Designing a minibinder against the VPS52 homolog

A histidine on one of the target's helices is the landmark of this site, with a methionine one turn along and a second histidine on a neighboring helix. The target is vacuolar protein sorting-associated protein 52 homolog from Bilateria, possibly just one domain of it, and the binder has 63 residues. All structures here are computed, and every gain or loss in binding is a prediction that no experiment has checked.

Target sequence: MFLQEFIEELLSPPFGGLVAFVKEAEALIERGQAERLRGEEARVTQLIRGFGSSWKSSVESLSQDVMRSFTNFKNGTSIIQGALTQLIQLYHRFHRVLSQPQLRALPARAELINIHHLMVELKKHKPNF

Starting binder: PSVMERVLAKLTPEERERFLAVIEEARSLPPEDRTEDEKNILRFVADGDADGAALYLRWVMPP

Backbone model:
């Protein structure tokens, strides 16, 4: 639990907009207030395009921040692997939110990177993942 | 061994049951009716990537 909270905090600098949106959207859906997602189209569009253009550099930035913060190389690589797993899980949650009827017609959905593609690309750039 | 056999070898008995249920459901549906999880699992299988399929089931899909 505390390790997961720490790893989620690591995602906030490079992926904070995505983290915030997913948490907010999931809370709305759970409370039966999913209709409020209709007002989020511009925000979602920016998140889709921002992730698509910068996710690789954001992952590198996160990796460097972790490795600079920890003197034990083994612990740093383990934390990075945990963070990348949580990133994939976060992105999967984002996909689920976007499947809501209120967001299903959003044109930017065509630009959404699928999870399989993300995982294949991530493995090429972080082979130990 | 086939990619399916390689995936099953990486999974616990409970995970194997979930994986096979995903495959059976996906195969019973037209491609357009498959869930995104079903599509992604089939993509890893089509790639011959047993590690990817197992990782997706274990860490990405809800239990």
């Amino acid at each position: 639990m505390f390790l997961q909270e720490f790893i989620e905090e690591l995602l906030s600098p490079p992926f904070g907009g995505l983290v915030a949106f997913v948490k907010e959207a999931e809370a709305l859906i759970e409370r039966g207030q999913a209709e409020r997602l209709r007002g989020e189209e511009a925000r979602v569009t920016q998140l889709i395009r921002g992730f698509g253009s910068s996710w690789k550099s954001s992952v590198e930035s996160l990796s460097q921040d972790v490795m600079r913060s920890f003197t034990n190389f083994k612990n740093g690589t383990s934390i990075i692997q945990g963070a990348l797993t949580q990133l994939i899980q976060l992105y999967h949650r984002f996909h689920r939110v976007l499947s809501q009827p209120q967001l299903r017609a959003l044109p930017a959905r065509a630009e959404l990177i699928n999870i399989h593609h993300l995982m294949v690309e991530l493995k090429k750039h972080k082979p130990n993942f | 061994p086939s990619v399916m056999e390689r995936v099953l070898a990486k999974l616990t008995p409970e995970e194997r049951e979930r994986f096979l249920a995903v495959i059976e459901e996906a195969r019973s549906l037209p491609p357009e009716d498959r869930t995104e999880d079903e599509k992604n699992i089939l993509r890893f299988v089509a790639d011959g990537d047993a590690d990817g399929a197992a990782l997706y089931l274990r860490w990405v899909m809800p239990p």

The binder initially uses its third and fourth helices. From helix 3, Asn40, Arg43 and Phe44 lie against the target's His116, Asp47 hydrogen-bonds to it, and Asp37 hydrogen-bonds to the target's His92. Phe44 also reaches Met119. From helix 4, Leu55 meets the target's Met119 and Phe129, Tyr56 meets Ile115 and Met119, and Val60 rests on His92. Trp59 sits against the target's Thr85, with a backbone hydrogen bond to Gln89.

All changes are in the binder. Each variant is built on and compared with the reference, meaning the best design up to that point.

1. Asn40Tyr/Phe44Ser is expected to reduce affinity sharply. Both positions face the target's His116 in the reference, but the variant has no reliable modelled pose. Serine removes the ring that covered His116 and Met119, while tyrosine adds bulk nearby, so either could be responsible.

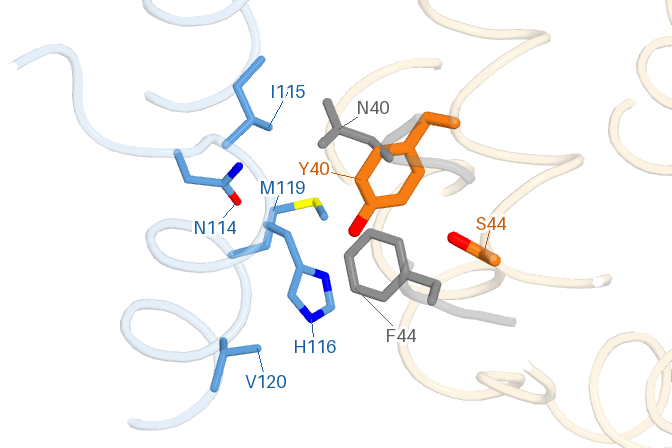
Asn40Tyr/Phe44Ser near the target's His116 and Met119, with old side chains in gray, new ones in orange and target residues in blue. The close-ups each come from a single predicted structure, whose polar contacts are dashed; only those that persist from model to model count as bonds in the text.

2. Phe44Gln/Asp47Ser is predicted to destabilize the complex severely. The binder cannot be placed with confidence. Glutamine is a polar, flexible substitute for the ring on the target's Met119, and serine is probably too short to replace the aspartate's hydrogen bond to His116.

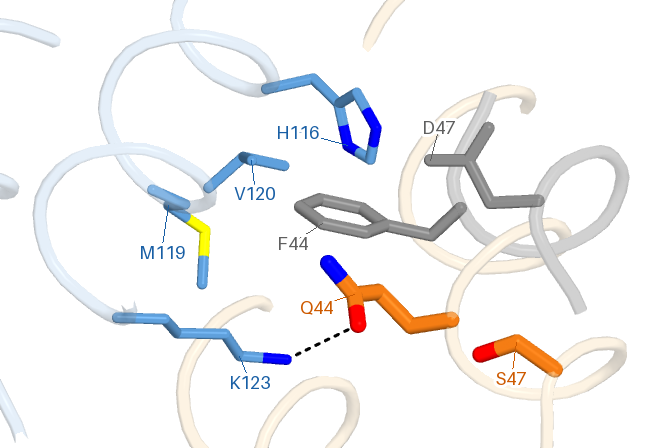
Phe44Gln/Asp47Ser with the target's His116, Met119, Val120 and Lys123.

3. With Phe44Tyr/Asp47Ser, affinity is expected to fall. Tyr44 keeps the packing on the target's His116 and Met119 and adds a hydrogen bond to His116, but Ser47 holds no lasting contact. The binder shifts, pulling its Asn40 and Arg43 off His116 while its Glu36 reaches the target's His95 and Ile115. The loss is smaller than with Gln44 on the same Ser47 background, which argues for an aromatic ring at 44.

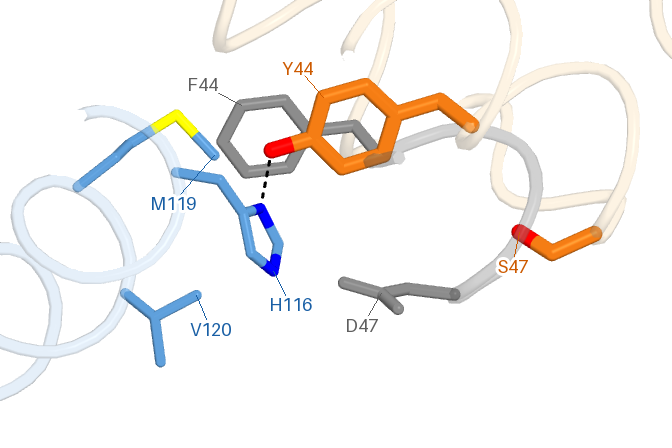
Phe44Tyr/Asp47Ser with the target's His116, Met119 and Val120.

4. Asp47Glu/Trp59Ile is expected to enhance affinity, and it becomes the reference. Glu47 preserves the hydrogen bond to the target's His116. Ile59 retains the Thr85 contact and the backbone bond to Gln89, and also reaches the target's Ile88. The binder's Asn40 gains a hydrogen bond to Asn114. A compact, branched side chain may fit beside Ile88 better than a broad indole, although the two changes are not separated here.

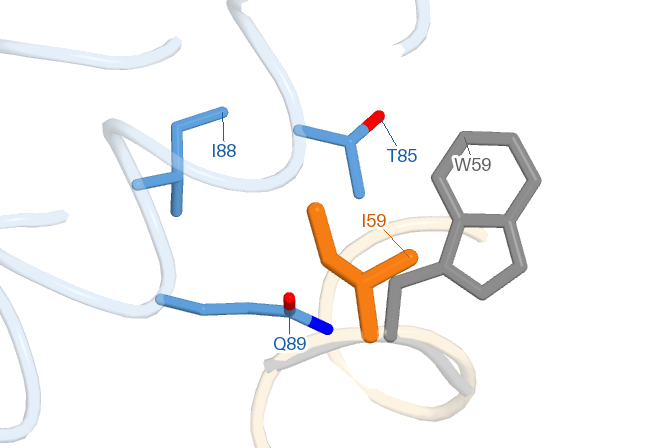
Trp59Ile with the target's Thr85, Ile88 and Gln89.

5. For Leu55Pro/Tyr56Gln, the prediction is a strongly destabilized complex. No dependable pose emerges. The original pair covers the target's Ile115, Met119 and Phe129, a nonpolar patch that glutamine is poorly suited to. Proline also lacks the backbone NH that a helix needs, and it may distort helix 4.

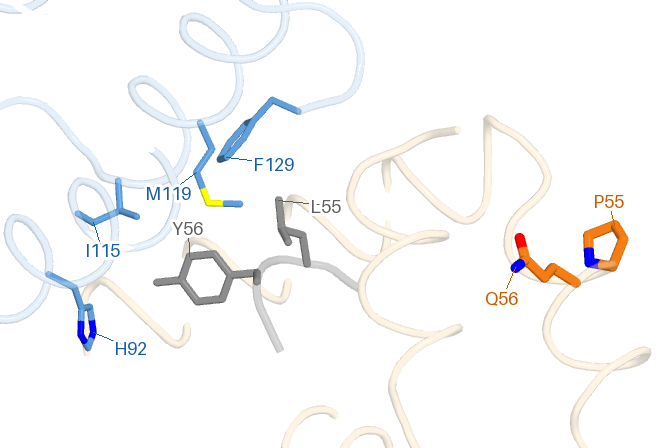
Leu55Pro/Tyr56Gln laid onto the reference pose, with the target's His92, Ile115, Met119 and Phe129.

6. Arg43His/Glu47Thr is expected to reduce affinity greatly. His43 still lies against the target's His116 but lacks the hydrogen bond that arginine makes to Asn114 in this reference. Thr47 loses its hold on His116. The binder's Asn40 switches its hydrogen bond from Asn114 to His116, and its Asp51 loses a salt bridge to Lys123. Both replacements are shorter, so lost reach is a plausible cause.

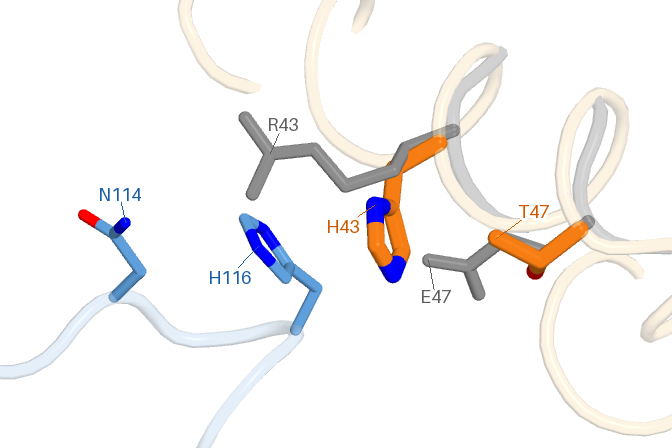
Arg43His/Glu47Thr with the target's Asn114 and His116.

7. A large drop in affinity is expected from Asn40Asp/Val60His. The model gives no trustworthy arrangement of the two chains. Aspartate puts a charge beside the target's Asn114 and His116, while histidine puts a polar ring where valine rested on His92. This pairing alone cannot show which matters more.

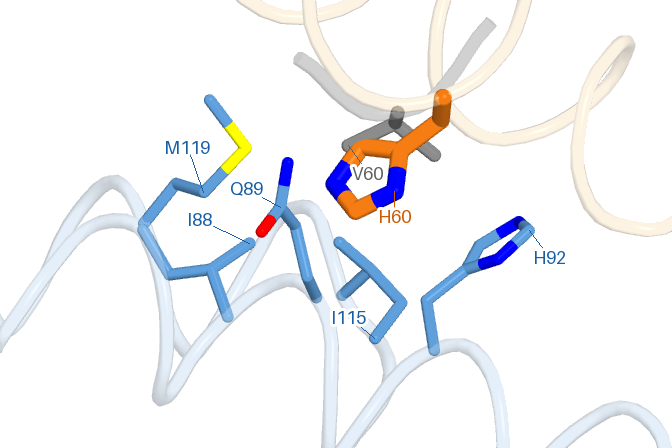
Val60His with the target's Ile88, Gln89, His92, Ile115 and Met119.

8. Glu47Val/Val60Pro is predicted to destabilize the complex. The binder docks differently: Val47 lies against the target's Gln86 and Gln89, with a backbone hydrogen bond to the latter, and Pro60 only grazes Lys123. Valine's side chain cannot hydrogen-bond to His116, and proline may disturb the end of helix 4, so the original pose probably loses support on both helices.

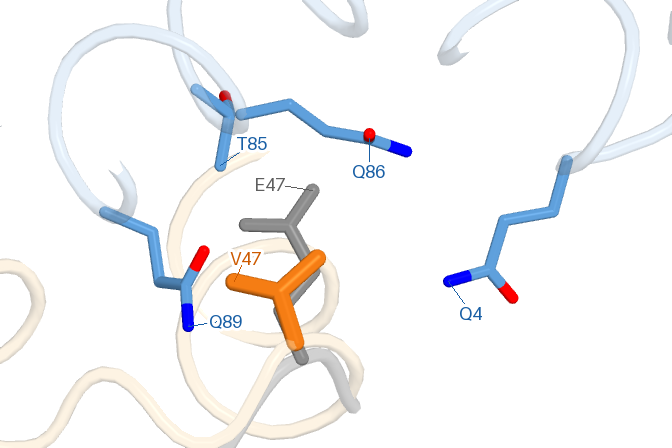
Glu47Val with the target's Thr85, Gln86 and Gln89, the old binder laid onto the new pose.

9. Asp37Glu/Phe44Tyr looks conservative, yet it is expected to reduce affinity drastically. There is no credible pose to inspect. An extra methylene could upset the hydrogen bond from position 37 to the target's His92, and the added hydroxyl at 44 may be awkward near His116. Tyr44 does allow a pose in variant 3, though on a different background.

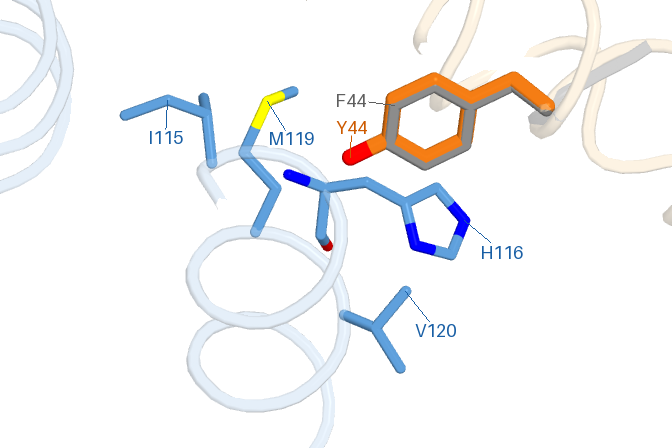
Phe44Tyr laid onto the reference pose, with the target's Ile115, His116, Met119 and Val120.

10. Glu36Gln/Ile59Glu is expected to lower affinity. Position 36 only brushes the target's Asn114 either way. Glu59 keeps the contacts with Thr85 and Gln89 but lets go of Ile88, which the binder's Val60 now touches, along with Met119. The binder's Asp49 also loses its salt bridge to Lys123. A carboxylate beside the nonpolar Ile88 is the likelier culprit.

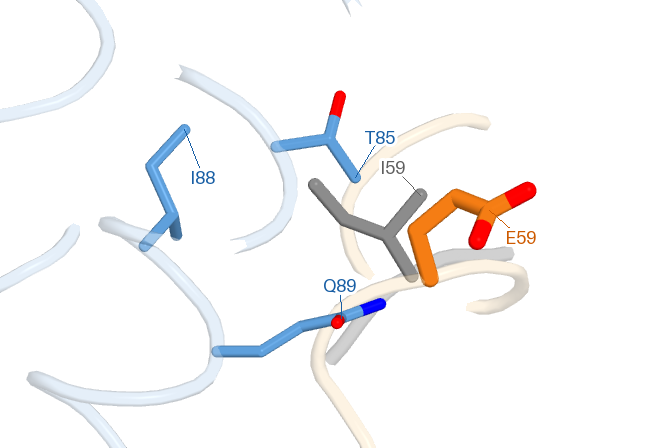
Ile59Glu with the target's Thr85, Ile88 and Gln89.

11. Asp49Asn/Tyr56Leu leaves predicted affinity about the same, so the reference stays. The binder's loop residue 49 and its Asp51 both lose their salt bridges to the target's Lys123. Leu56 keeps Met119 but not Ile115, and the binder's Ile59 leaves Thr85 and Gln89 while gaining His92. This suggests that the salt bridges are dispensable and that an aliphatic side chain can serve at 56.

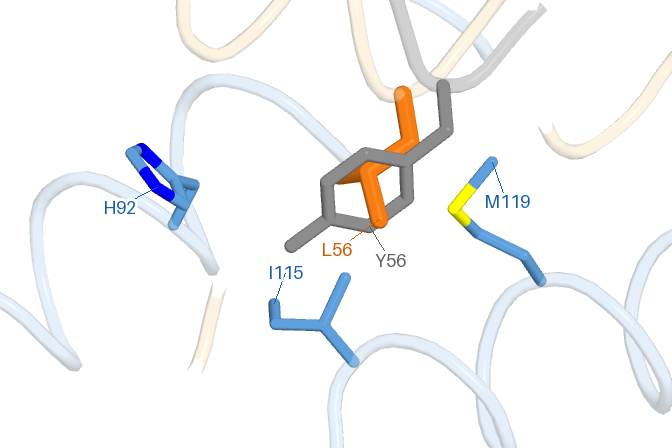
Tyr56Leu with the target's His92, Ile115 and Met119.

12. Asp37Gln/Arg43Ile is predicted to destabilize the complex substantially. Gln37 touches the target's His92 without hydrogen-bonding to it, and Ile43 touches His116 but cannot bond to Asn114. The binder's Asn40 also stops packing against His116, its Tyr56 leaves Ile115, and its Asp51 leaves Lys123. Simple contact appears to be a poor substitute for the polar interactions of helix 3.

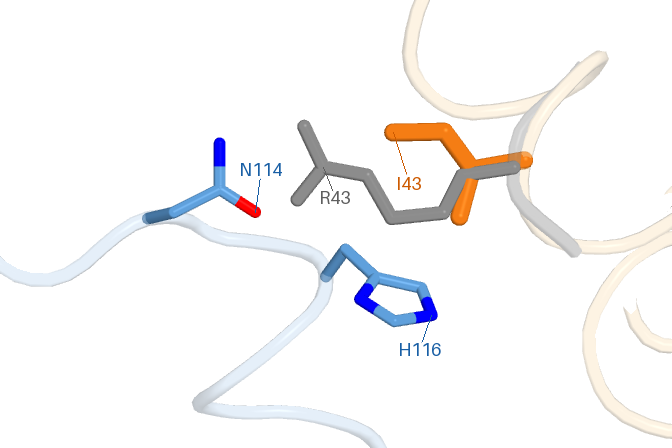
Arg43Ile with the target's Asn114 and His116.

13. No appreciable change in stability is predicted for Asn40Asp/Phe44Trp, and it is not carried forward. Asp40 keeps asparagine's contacts with the target's Asn114 and His116. Trp44 covers His116 and Met119 and extends to Val120 and Lys123, while the binder's Asp49 loses its salt bridge. There seems to be room for a larger ring. Asp40 is tolerated here, which casts suspicion on His60 in variant 7.

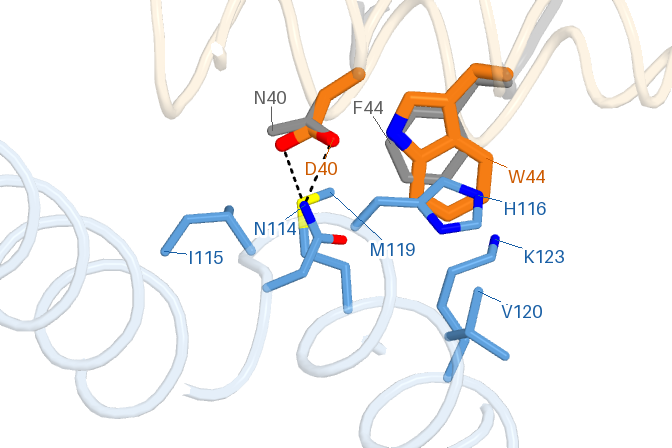
Asn40Asp/Phe44Trp with the target's Asn114, His116, Met119, Val120 and Lys123.

14. Asp37Gln/Ile59Gly is expected to cost a great deal of affinity. The binder finds no convincing placement. Glycine removes the side chain that met the target's Thr85 and Ile88 and tends to loosen a helix, while glutamine removes the carboxylate that bonded to His92.

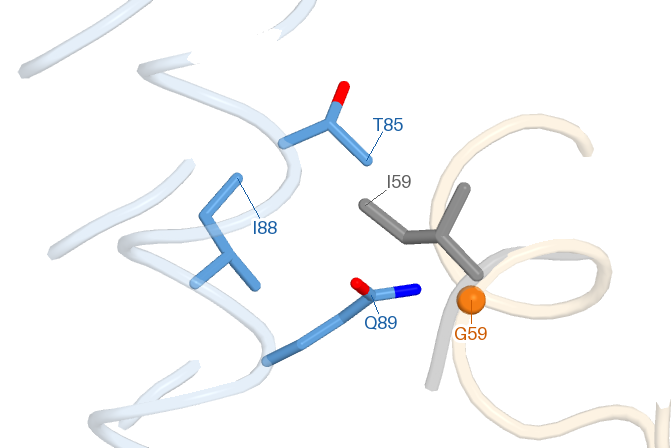
Ile59Gly laid onto the reference pose, with the target's Thr85, Ile88 and Gln89.

15. Arg43Lys/Val60Ala is predicted to be roughly neutral for stability, and the reference is kept. Lys43 stays against the target's His116 without bonding to Asn114. Ala60 still touches His92 and gains a backbone hydrogen bond to the target's Arg96, while the binder's Ile59 loses its bond to Gln89 and its Asp49 leaves Lys123. These gains and losses may offset each other.

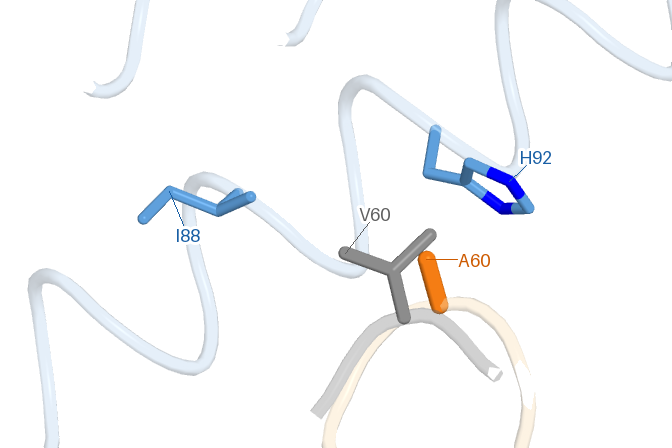
Val60Ala with the target's Ile88 and His92.

16. With Asn40Ser/Val60Met, expected affinity is essentially unchanged, so neither change is retained. Ser40 gives up the bond to the target's Asn114 and only skims Ile115 and His116. Met60 spreads beyond His92 to Ile88 and Gln89. The binder's Glu36 picks up His95 and Ile115, and its Asp51 loses Lys123. Broader packing at 60 may be compensating for the smaller residue at 40.

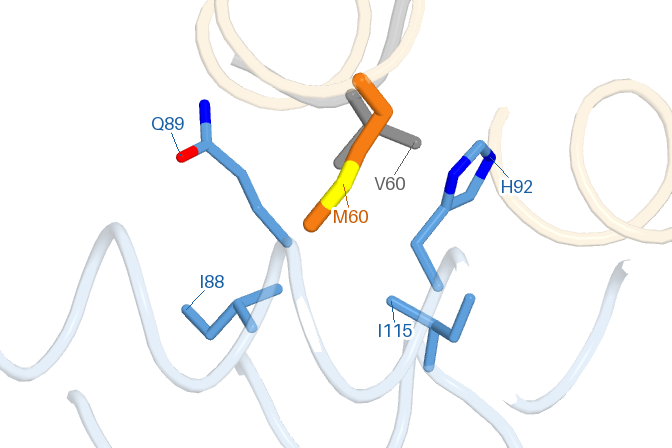
Val60Met with the target's Ile88, Gln89, His92 and Ile115.

17. Glu47Asp/Val60Leu is predicted to stabilize the complex, and it becomes the reference. Position 47 returns to its starting residue and still hydrogen-bonds to the target's His116, though the binder's Asn40 loses its bond to Asn114. Leu60 packs against Ile88, Gln89 and His92, where valine met only His92. That wider nonpolar contact is the likely benefit, but a contribution from Asp47 cannot be excluded.

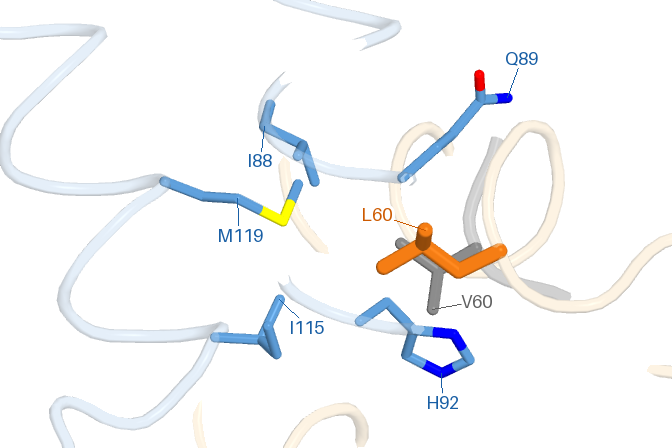
Val60Leu with the target's Ile88, Gln89, His92, Ile115 and Met119.

18. Asp37Ser/Arg43Lys is expected to reduce affinity. Ser37 no longer holds the target's His92. Lys43 stays on His116, but the binder's Asn40 comes away from it. Since lysine is tolerated in variant 15, the missing hydrogen bond at 37 is the more probable cause.

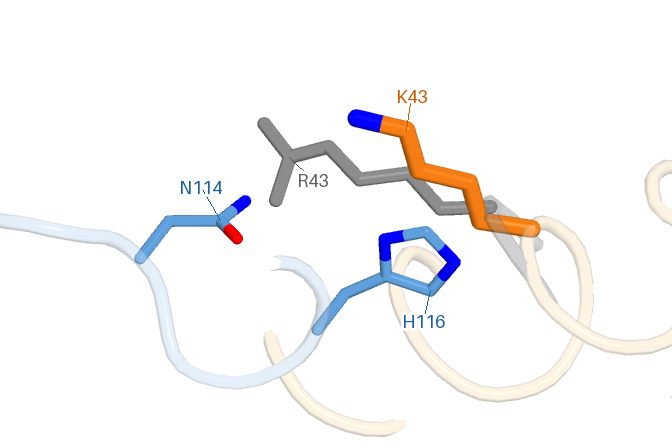
Arg43Lys with the target's Asn114 and His116.

19. For Asn40Ile/Asp47Gln, a major destabilization is predicted. Ile40 still packs against the target's His116 and Gln47 still hydrogen-bonds to it. On helix 4, Tyr56 and Ile59 gain contact with the target's His92, while Ile59 loses Thr85 and Gln89 and Leu60 loses Ile88. The missing charge at 47 may matter, but the contacts do not fully explain so large a loss.

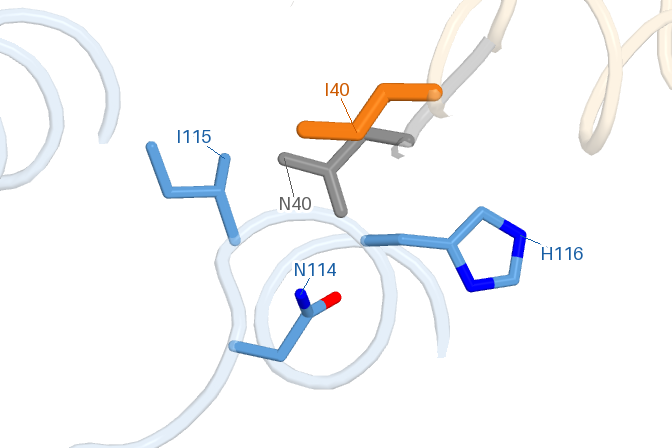
Asn40Ile with the target's Asn114, Ile115 and His116.

The best design overall is variant 17. Because position 47 is back to aspartate, it differs from the start only by Trp59Ile/Val60Leu. That pair is expected to enhance affinity greatly, and the interface is modelled with confidence.

Final binder: PSVMERVLAKLTPEERERFLAVIEEARSLPPEDRTEDEKNILRFVADGDADGAALYLRILMPP

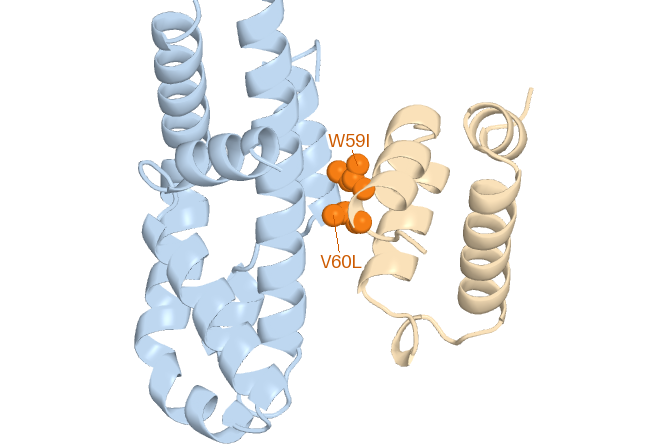
The final complex, with the target in pale blue, the binder in pale orange and the side chains of Trp59Ile/Val60Leu as orange spheres.

Against this target, the predictions favor polar anchors on the histidines combined with close nonpolar packing. On the binder's helix 3, they favor Asp37 for the target's His92 and an aspartate or glutamate at 47 for His116. Position 44 does best with phenylalanine or tryptophan over His116 and Met119. Beside them, position 40 suits a small polar residue, and position 43 suits arginine or possibly lysine.

On the binder's helix 4, the predictions favor Leu55 and a tyrosine or leucine at 56 around the target's Met119. They also favor Ile59 and Leu60 against the surface formed by the target's Thr85, Ile88, Gln89 and His92. Salt bridges to Lys123 appear optional.

Since the changes come in pairs, the warnings are inferences. The predictions count against replacing Asp37, removing the charge at 47, and putting serine, glutamine or tyrosine at 44. They also disfavor bulky nonpolar or aromatic residues at 40, proline or glycine at helix 4's contact positions, glutamate at 59 and histidine at 60.